# Substitutions in a minibinder against a putative pre-16S rRNA nuclease

The surface that this binder covered on its target, a bacterial putative pre-16S rRNA nuclease, ran from a loop bearing exposed leucines, along a strand, to a neighboring loop and helix. It offered hydrophobic side chains for packing and backbone groups for hydrogen bonds, with charged residues nearby. The binder, 64 residues long, met it with two helices and the loop between them.

Target sequence: MKRYLAIDPGGKRTGLALGDDLTKLASPLDVIQTASPTERLRQIRDAIEREQPDELVLGLPLNMDGSEGPAAKAARLFADELREATQLEVHLADERLTSDVADQQMARTGLTHKQKKQLRDALAAATLLQDFLNQSA

Starting binder sequence: MSEREEIVERMKEARAKLAIRHRARAARLQSVIEHGERPGIDLDTLKILLLFYENTYKRLEAEQ

Every structure and effect described here was computed by a predictive model, not measured. Each variant was made from the best design so far and compared with it, and all substitutions were in the binder.

## G40Y

G40, in the binder's loop, only grazed target Q33. Replacing it with tyrosine was predicted to be neutral. The new ring packed against target Q43, but this contact apparently added little, and glycine was kept.

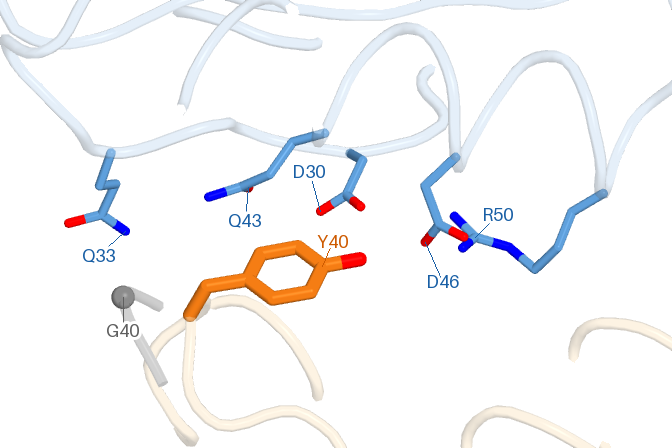
G40Y near target Q33 and Q43, with the old residue in gray, the new one in orange and target residues in blue. Throughout, dashed lines are the polar contacts of just the one model drawn; only those that persist from model to model count as bonds in the text.

## M11I, I48M, L49Q and Y53F

M11, in the first helix, lay against target L22. In the second helix, I48 contacted target L111, Q115, Q118 and L119, L49 rested on target P28, L29 and L119, and Y53 packed against target P28 and hydrogen-bonded to its backbone.

Together the four substitutions gave a large predicted loss, and the model could not place the binder reliably. Putting a polar glutamine into a hydrophobic patch was a plausible cause, although its effect was not isolated.

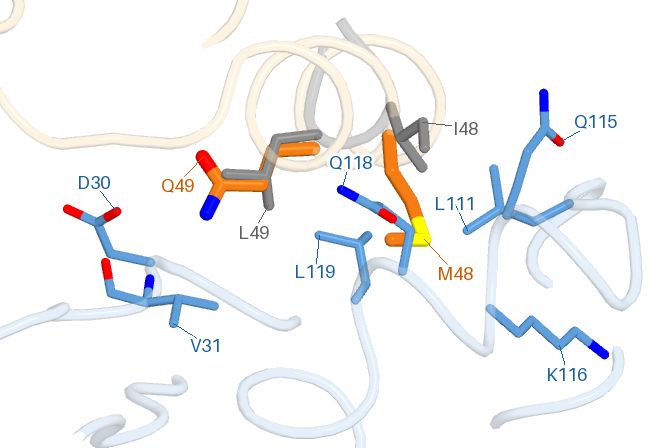
L49Q and I48M, laid onto the earlier design's pose, near target L111, Q115, Q118 and L119.

## L60N

L60, late in the second helix, made only glancing contact with target L25. The asparagine variant was a poorer predicted binder, with no dependable pose. So small a contact did not explain the result; asparagine, which favors helices less than leucine does, may have unsettled the binder itself.

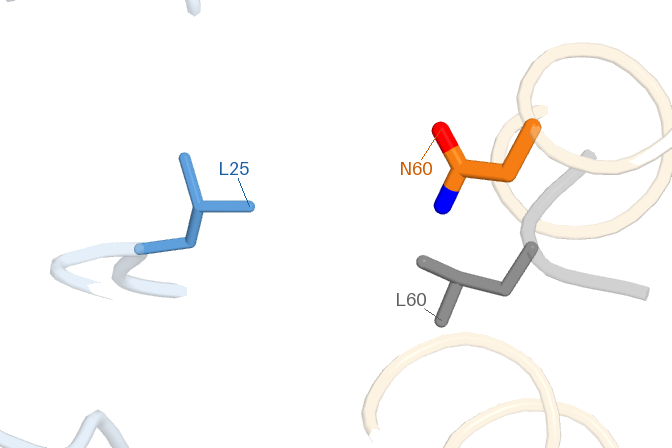
L60N beside target L25.

## R21E, L49I, F52Q and R59K

Binder R21 lay against the similarly charged target R3, and L49 occupied the hydrophobic patch. F52 covered target S27, P28 and T109, while R59 hydrogen-bonded to the backbone of target R108.

By the model, this variant was far less likely to bind, and its placement was uncertain. Glutamate might have been expected to suit a nearby arginine, but any such benefit was hidden in a set that also removed an aromatic ring from the middle of the interface.

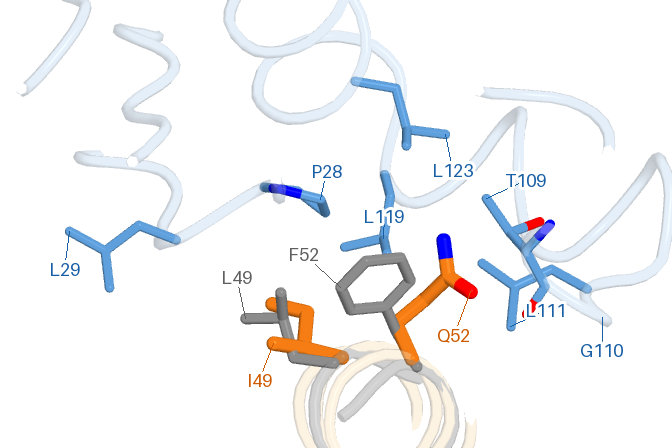
F52Q and L49I, overlaid on the earlier design's pose, with target P28, L29, T109 and L119.

## R59M

Here R59, with its hydrogen bond to the backbone of target R108, was replaced alone. Methionine was predicted to be strongly deleterious, and no reliable complex emerged. Its side chain is long but cannot donate a hydrogen bond, which suggested that the polar tip of arginine helped secure this end of the helix.

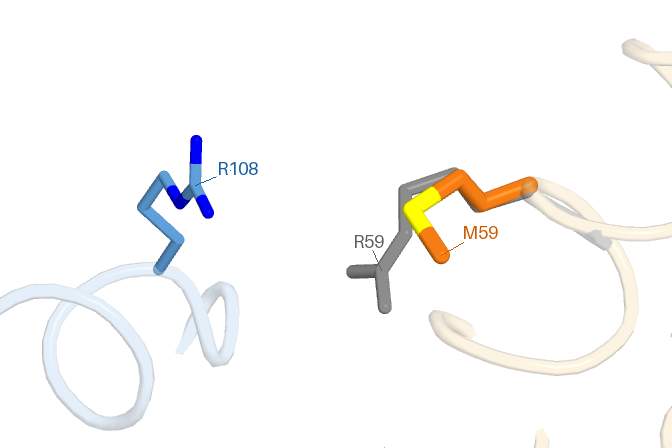
R59M beside target R108.

## A14Y, R21Y, R38D and I48V

Binder A14 touched target L22, R21 adjoined target R3, and R38 in the loop formed a salt bridge with target D30. I48 sat among target L111, Q115, Q118 and L119.

The modelled interaction got weaker, leaving no trustworthy pose. Aspartate at position 38 would face another negative charge, and tyrosine at 14 might crowd its neighbors, but neither could be singled out.

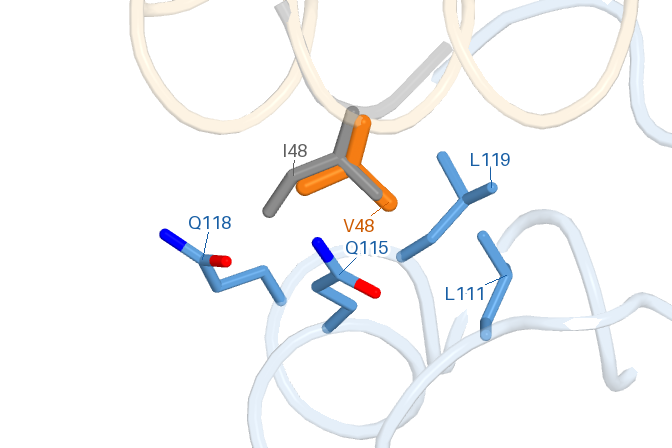
I48V among target L111, Q115, Q118 and L119.

## R28S, R38Y, Y53P and R59K

Binder R28 scarcely reached target E51, whereas R38 paired with target D30. Y53 and R59 hydrogen-bonded to the target backbone at P28 and R108, respectively.

The result was a much poorer predicted binder that the model could not position with confidence. Proline lacks the backbone hydrogen needed within a helix and may have distorted the second one, though the lost salt bridge could also have mattered.

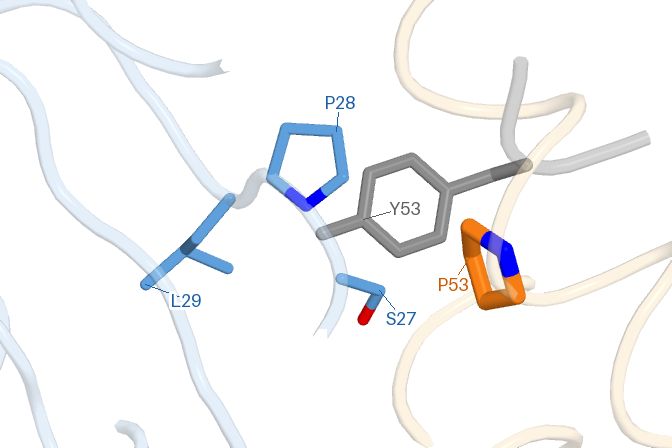
Y53P near target S27, P28 and L29.

## N55Y

N55, in the second helix, made a hydrogen bond to the backbone of target T109. Tyrosine brought a predicted gain, and this variant became the best design so far. The ring lay against target T109 and G110. Its broader packing probably outweighed the loss of both the hydrogen bond and a contact between binder L51 and target L111.

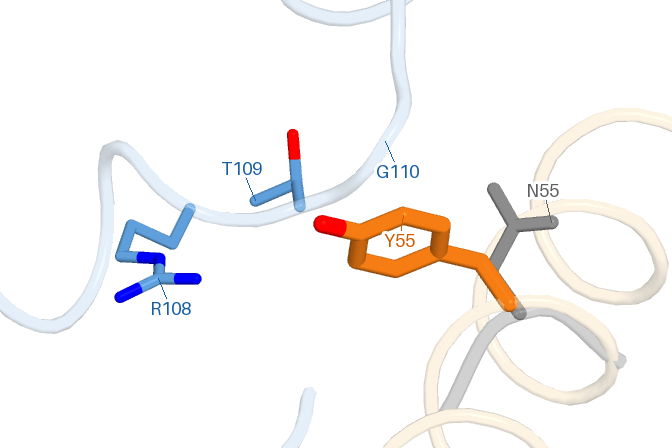
N55Y alongside target R108, T109 and G110.

## I41F, T45V, I48T and Y55N

I41, in the binder's loop, skimmed target D30, V31 and Q33. T45 touched target V31 and hydrogen-bonded to target Q118, one of the residues surrounding binder I48. The recently added Y55, on target T109 and G110, was returned to asparagine.

The modelled interaction got stronger, and all four substitutions were carried forward. F41 packed against target V31 and Q33. V45 made only marginal contacts, but T48 took over the hydrogen bond to target Q118 while still touching target L111, Q115 and L119. Binder N55 and L51 regained their original contacts, and binder D42 lost a hydrogen bond to target Q118.

Better coverage of the strand and a hydroxyl suited to a partly polar site were both plausible reasons, but the gain belonged to the set as a whole.

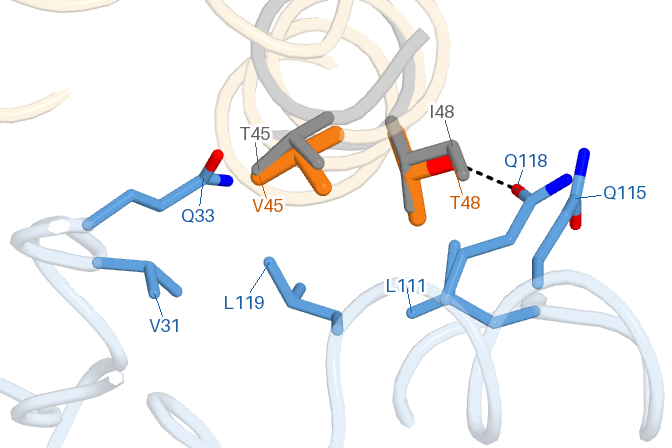
I48T and T45V with target V31, Q33, L111, Q115, Q118 and L119.

## R21L

Binder R21 still sat close to target R3, an apparently repulsive pairing. Exchanging it for leucine produced a large predicted loss and an unresolved pose. The contacts did not account for this. Arginine may have served the binder's own structure, so nearby like charges were not reason enough to remove it.

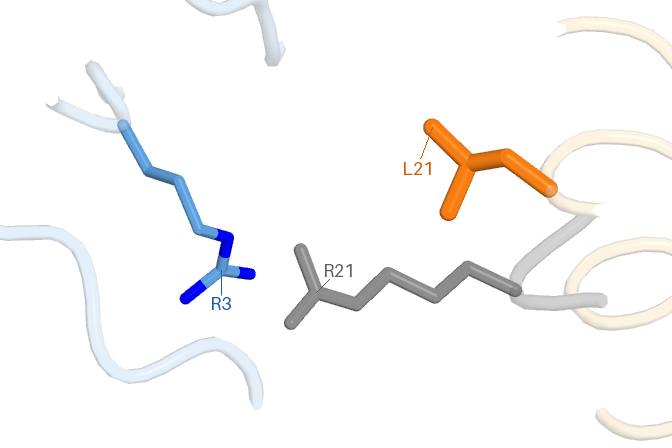
R21L opposite target R3.

## L49A

L49 nestled against target P28, L29 and L119. With alanine there, the design was far less likely to bind, by the model, which found no convincing arrangement for the pair. A lone methyl group probably left too much of this hydrophobic patch unfilled.

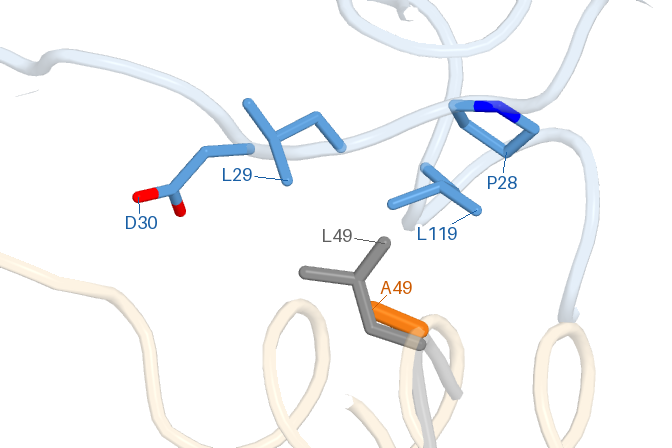
L49A facing target P28, L29 and L119.

## A14I, H22E, R25F and L51A

Binder A14 and L51 touched target L22 and L111, respectively, and H22 hydrogen-bonded to target S27. R25 lay near target R3, packed against target L29 and formed a salt bridge with target E51.

This combination was predicted to be highly deleterious, and its contacts could not be assigned reliably. Removing a positive charge and adding a negative one on the same helical face may have spoiled the polar pairing, although the other two substitutions could have contributed.

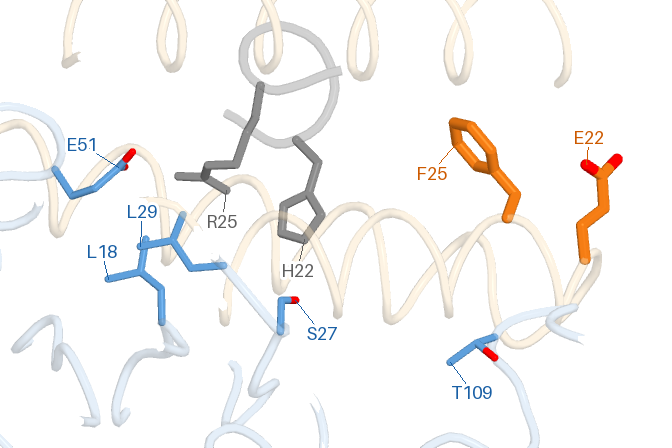
R25F and H22E, placed on the earlier design's pose, near target S27, L29 and E51.

## D42Q

D42, in the binder's loop, only brushed target Q33. The modelled interaction got much weaker with glutamine. Q42 itself remained just as peripheral, but binder R38 lost its salt bridge to target D30, while F41 picked up a contact with target R13. Aspartate often caps the start of a helix, and here it may have held the loop in a useful shape.

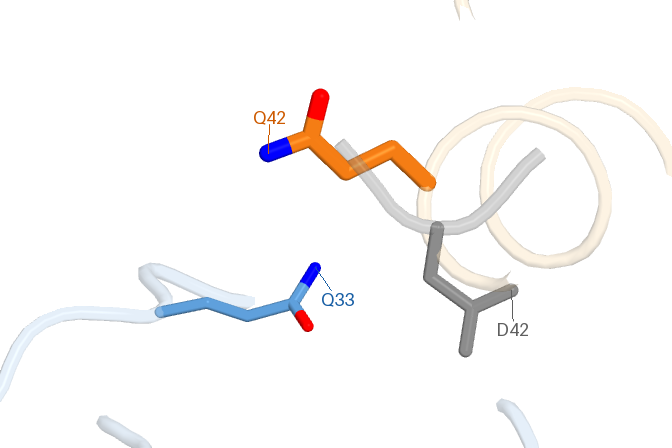
D42Q next to target Q33.

## A14T, L18N, Y53I and T56Y

Binder A14 and L18 covered the target loop, the former at L22 and the latter at T23 and L25. Y53 packed and hydrogen-bonded at target P28, and T56 lightly touched target L25.

A large predicted loss followed, and the binder shifted. T14 stayed on target L22, N18 hydrogen-bonded to target D20, and Y56 bonded to the backbone of target L25 while packing along L25, A26 and S27. Binder R25 and R28 also gained contacts. However, I53 hardly reached the strand, and the hydrogen bonds from H22 to target S27 and from T48 to target Q118 disappeared. The new contacts apparently could not replace the old ones.

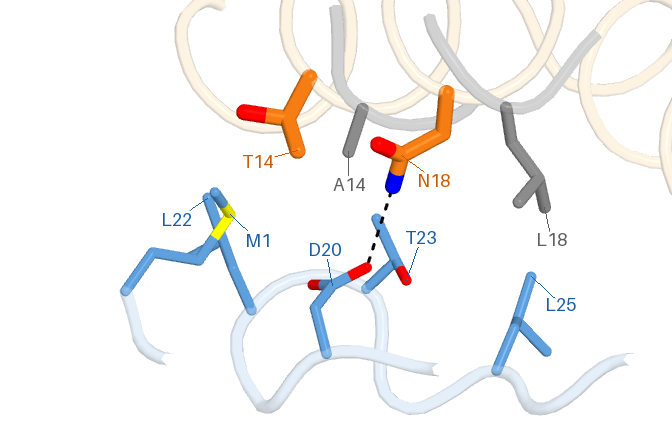
A14T and L18N near target D20, L22, T23 and L25.

## M11V

M11 rested on target L22 at one end of the interface. Valine made the design a better predicted binder and was kept in the best design so far. It touched the same leucine, so the contacts offered no clear explanation. Perhaps the shorter, less flexible side chain gave up less freedom on packing.

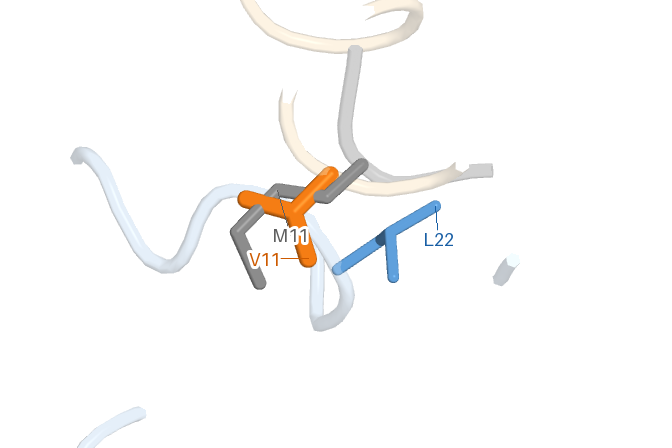
M11V against target L22.

## L49F

L49, on target P28, L29 and L119, was next enlarged to phenylalanine. This variant was a far poorer predicted binder. The ring retained those partners and reached target A122, and binder V45 and Y53 gained contacts with target Q118 and the L29 backbone, respectively.

Yet Y53 no longer packed against target P28, L51 left target L111, and N55 lost its bond to target T109. Taken with the alanine result, this suggested a site sized for leucine, where extra bulk disturbed the neighbors.

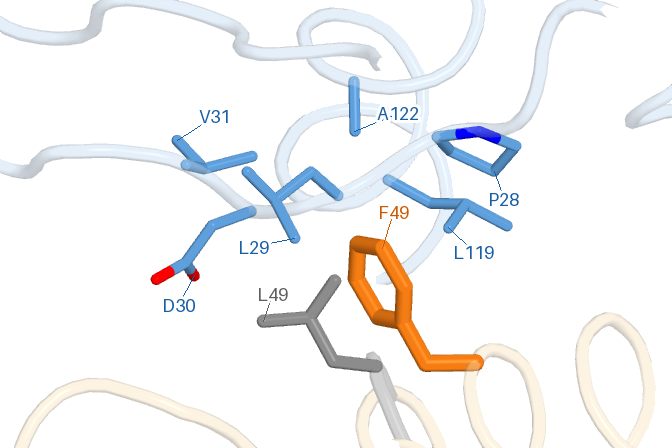
L49F among target P28, L29, L119 and A122.

## Y53M

Y53 both packed against target P28 and hydrogen-bonded to its backbone. With methionine, binding became much less likely, by the model. M53 contacted target L29 instead, and the binder moved. Its A14 left target L22, its L18 traded target T23 and L25 for M1 and D20, and its R25 reached target L18. Tyrosine probably helped set the binder's alignment, though this substitution did not separate the role of the ring from that of the hydroxyl.

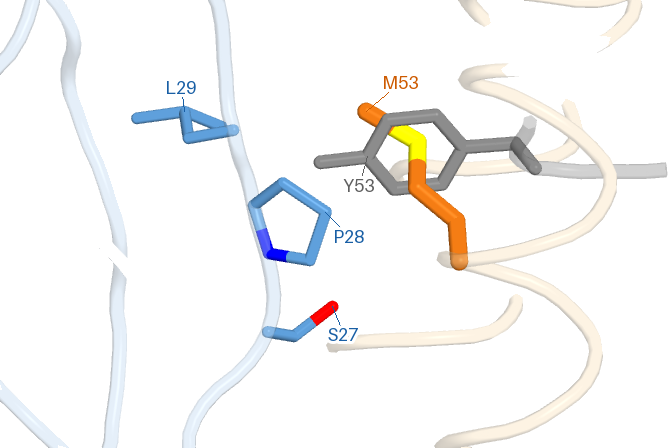
Y53M beside target S27, P28 and L29.

## The final design

The best design overall carried M11V, I41F, T45V and I48T, with position 55 back at its original asparagine. It was a far better predicted binder than the starting design, and its interface was modelled with confidence.

Final binder sequence: MSEREEIVERVKEARAKLAIRHRARAARLQSVIEHGERPGFDLDVLKTLLLFYENTYKRLEAEQ

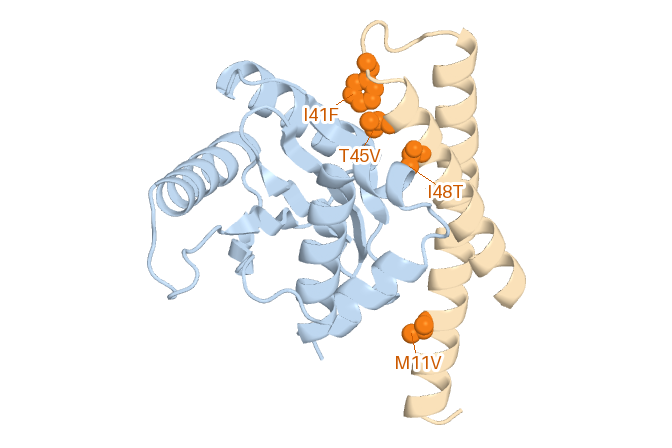
The whole final complex, with the target in pale blue, the binder in pale orange and side chains that differ from the start as orange spheres.

## What the predictions favored for this target

At the center, the predictions favored binder L49, F52 and Y53 gathered around target P28, with the clearest evidence for leucine at 49 and tyrosine at 53. Along the first helix, they favored compact hydrophobic side chains at 11 and 14 against target L22, and retained leucine at 18 against target T23 and L25. Phenylalanine at 41, valine at 45 and threonine at 48 were favored as a group, covering target V31 and Q33 and supplying a hydrogen bond to target Q118.

Polar contacts surrounded this packing. Binder H22 bonded to target S27, R25 and R38 paired with target E51 and D30, and N55 and R59 bonded to the target backbone, although tyrosine also suited position 55 in an earlier design.

The predictions argued against shrinking or enlarging binder L49, replacing Y53 or R59 with methionine, and assuming that R21, D42 or L60 could be changed freely because their contacts looked unfavorable or sparse. Added contacts accompanied a predicted gain only when the central packing and the salt bridge to target D30 were preserved.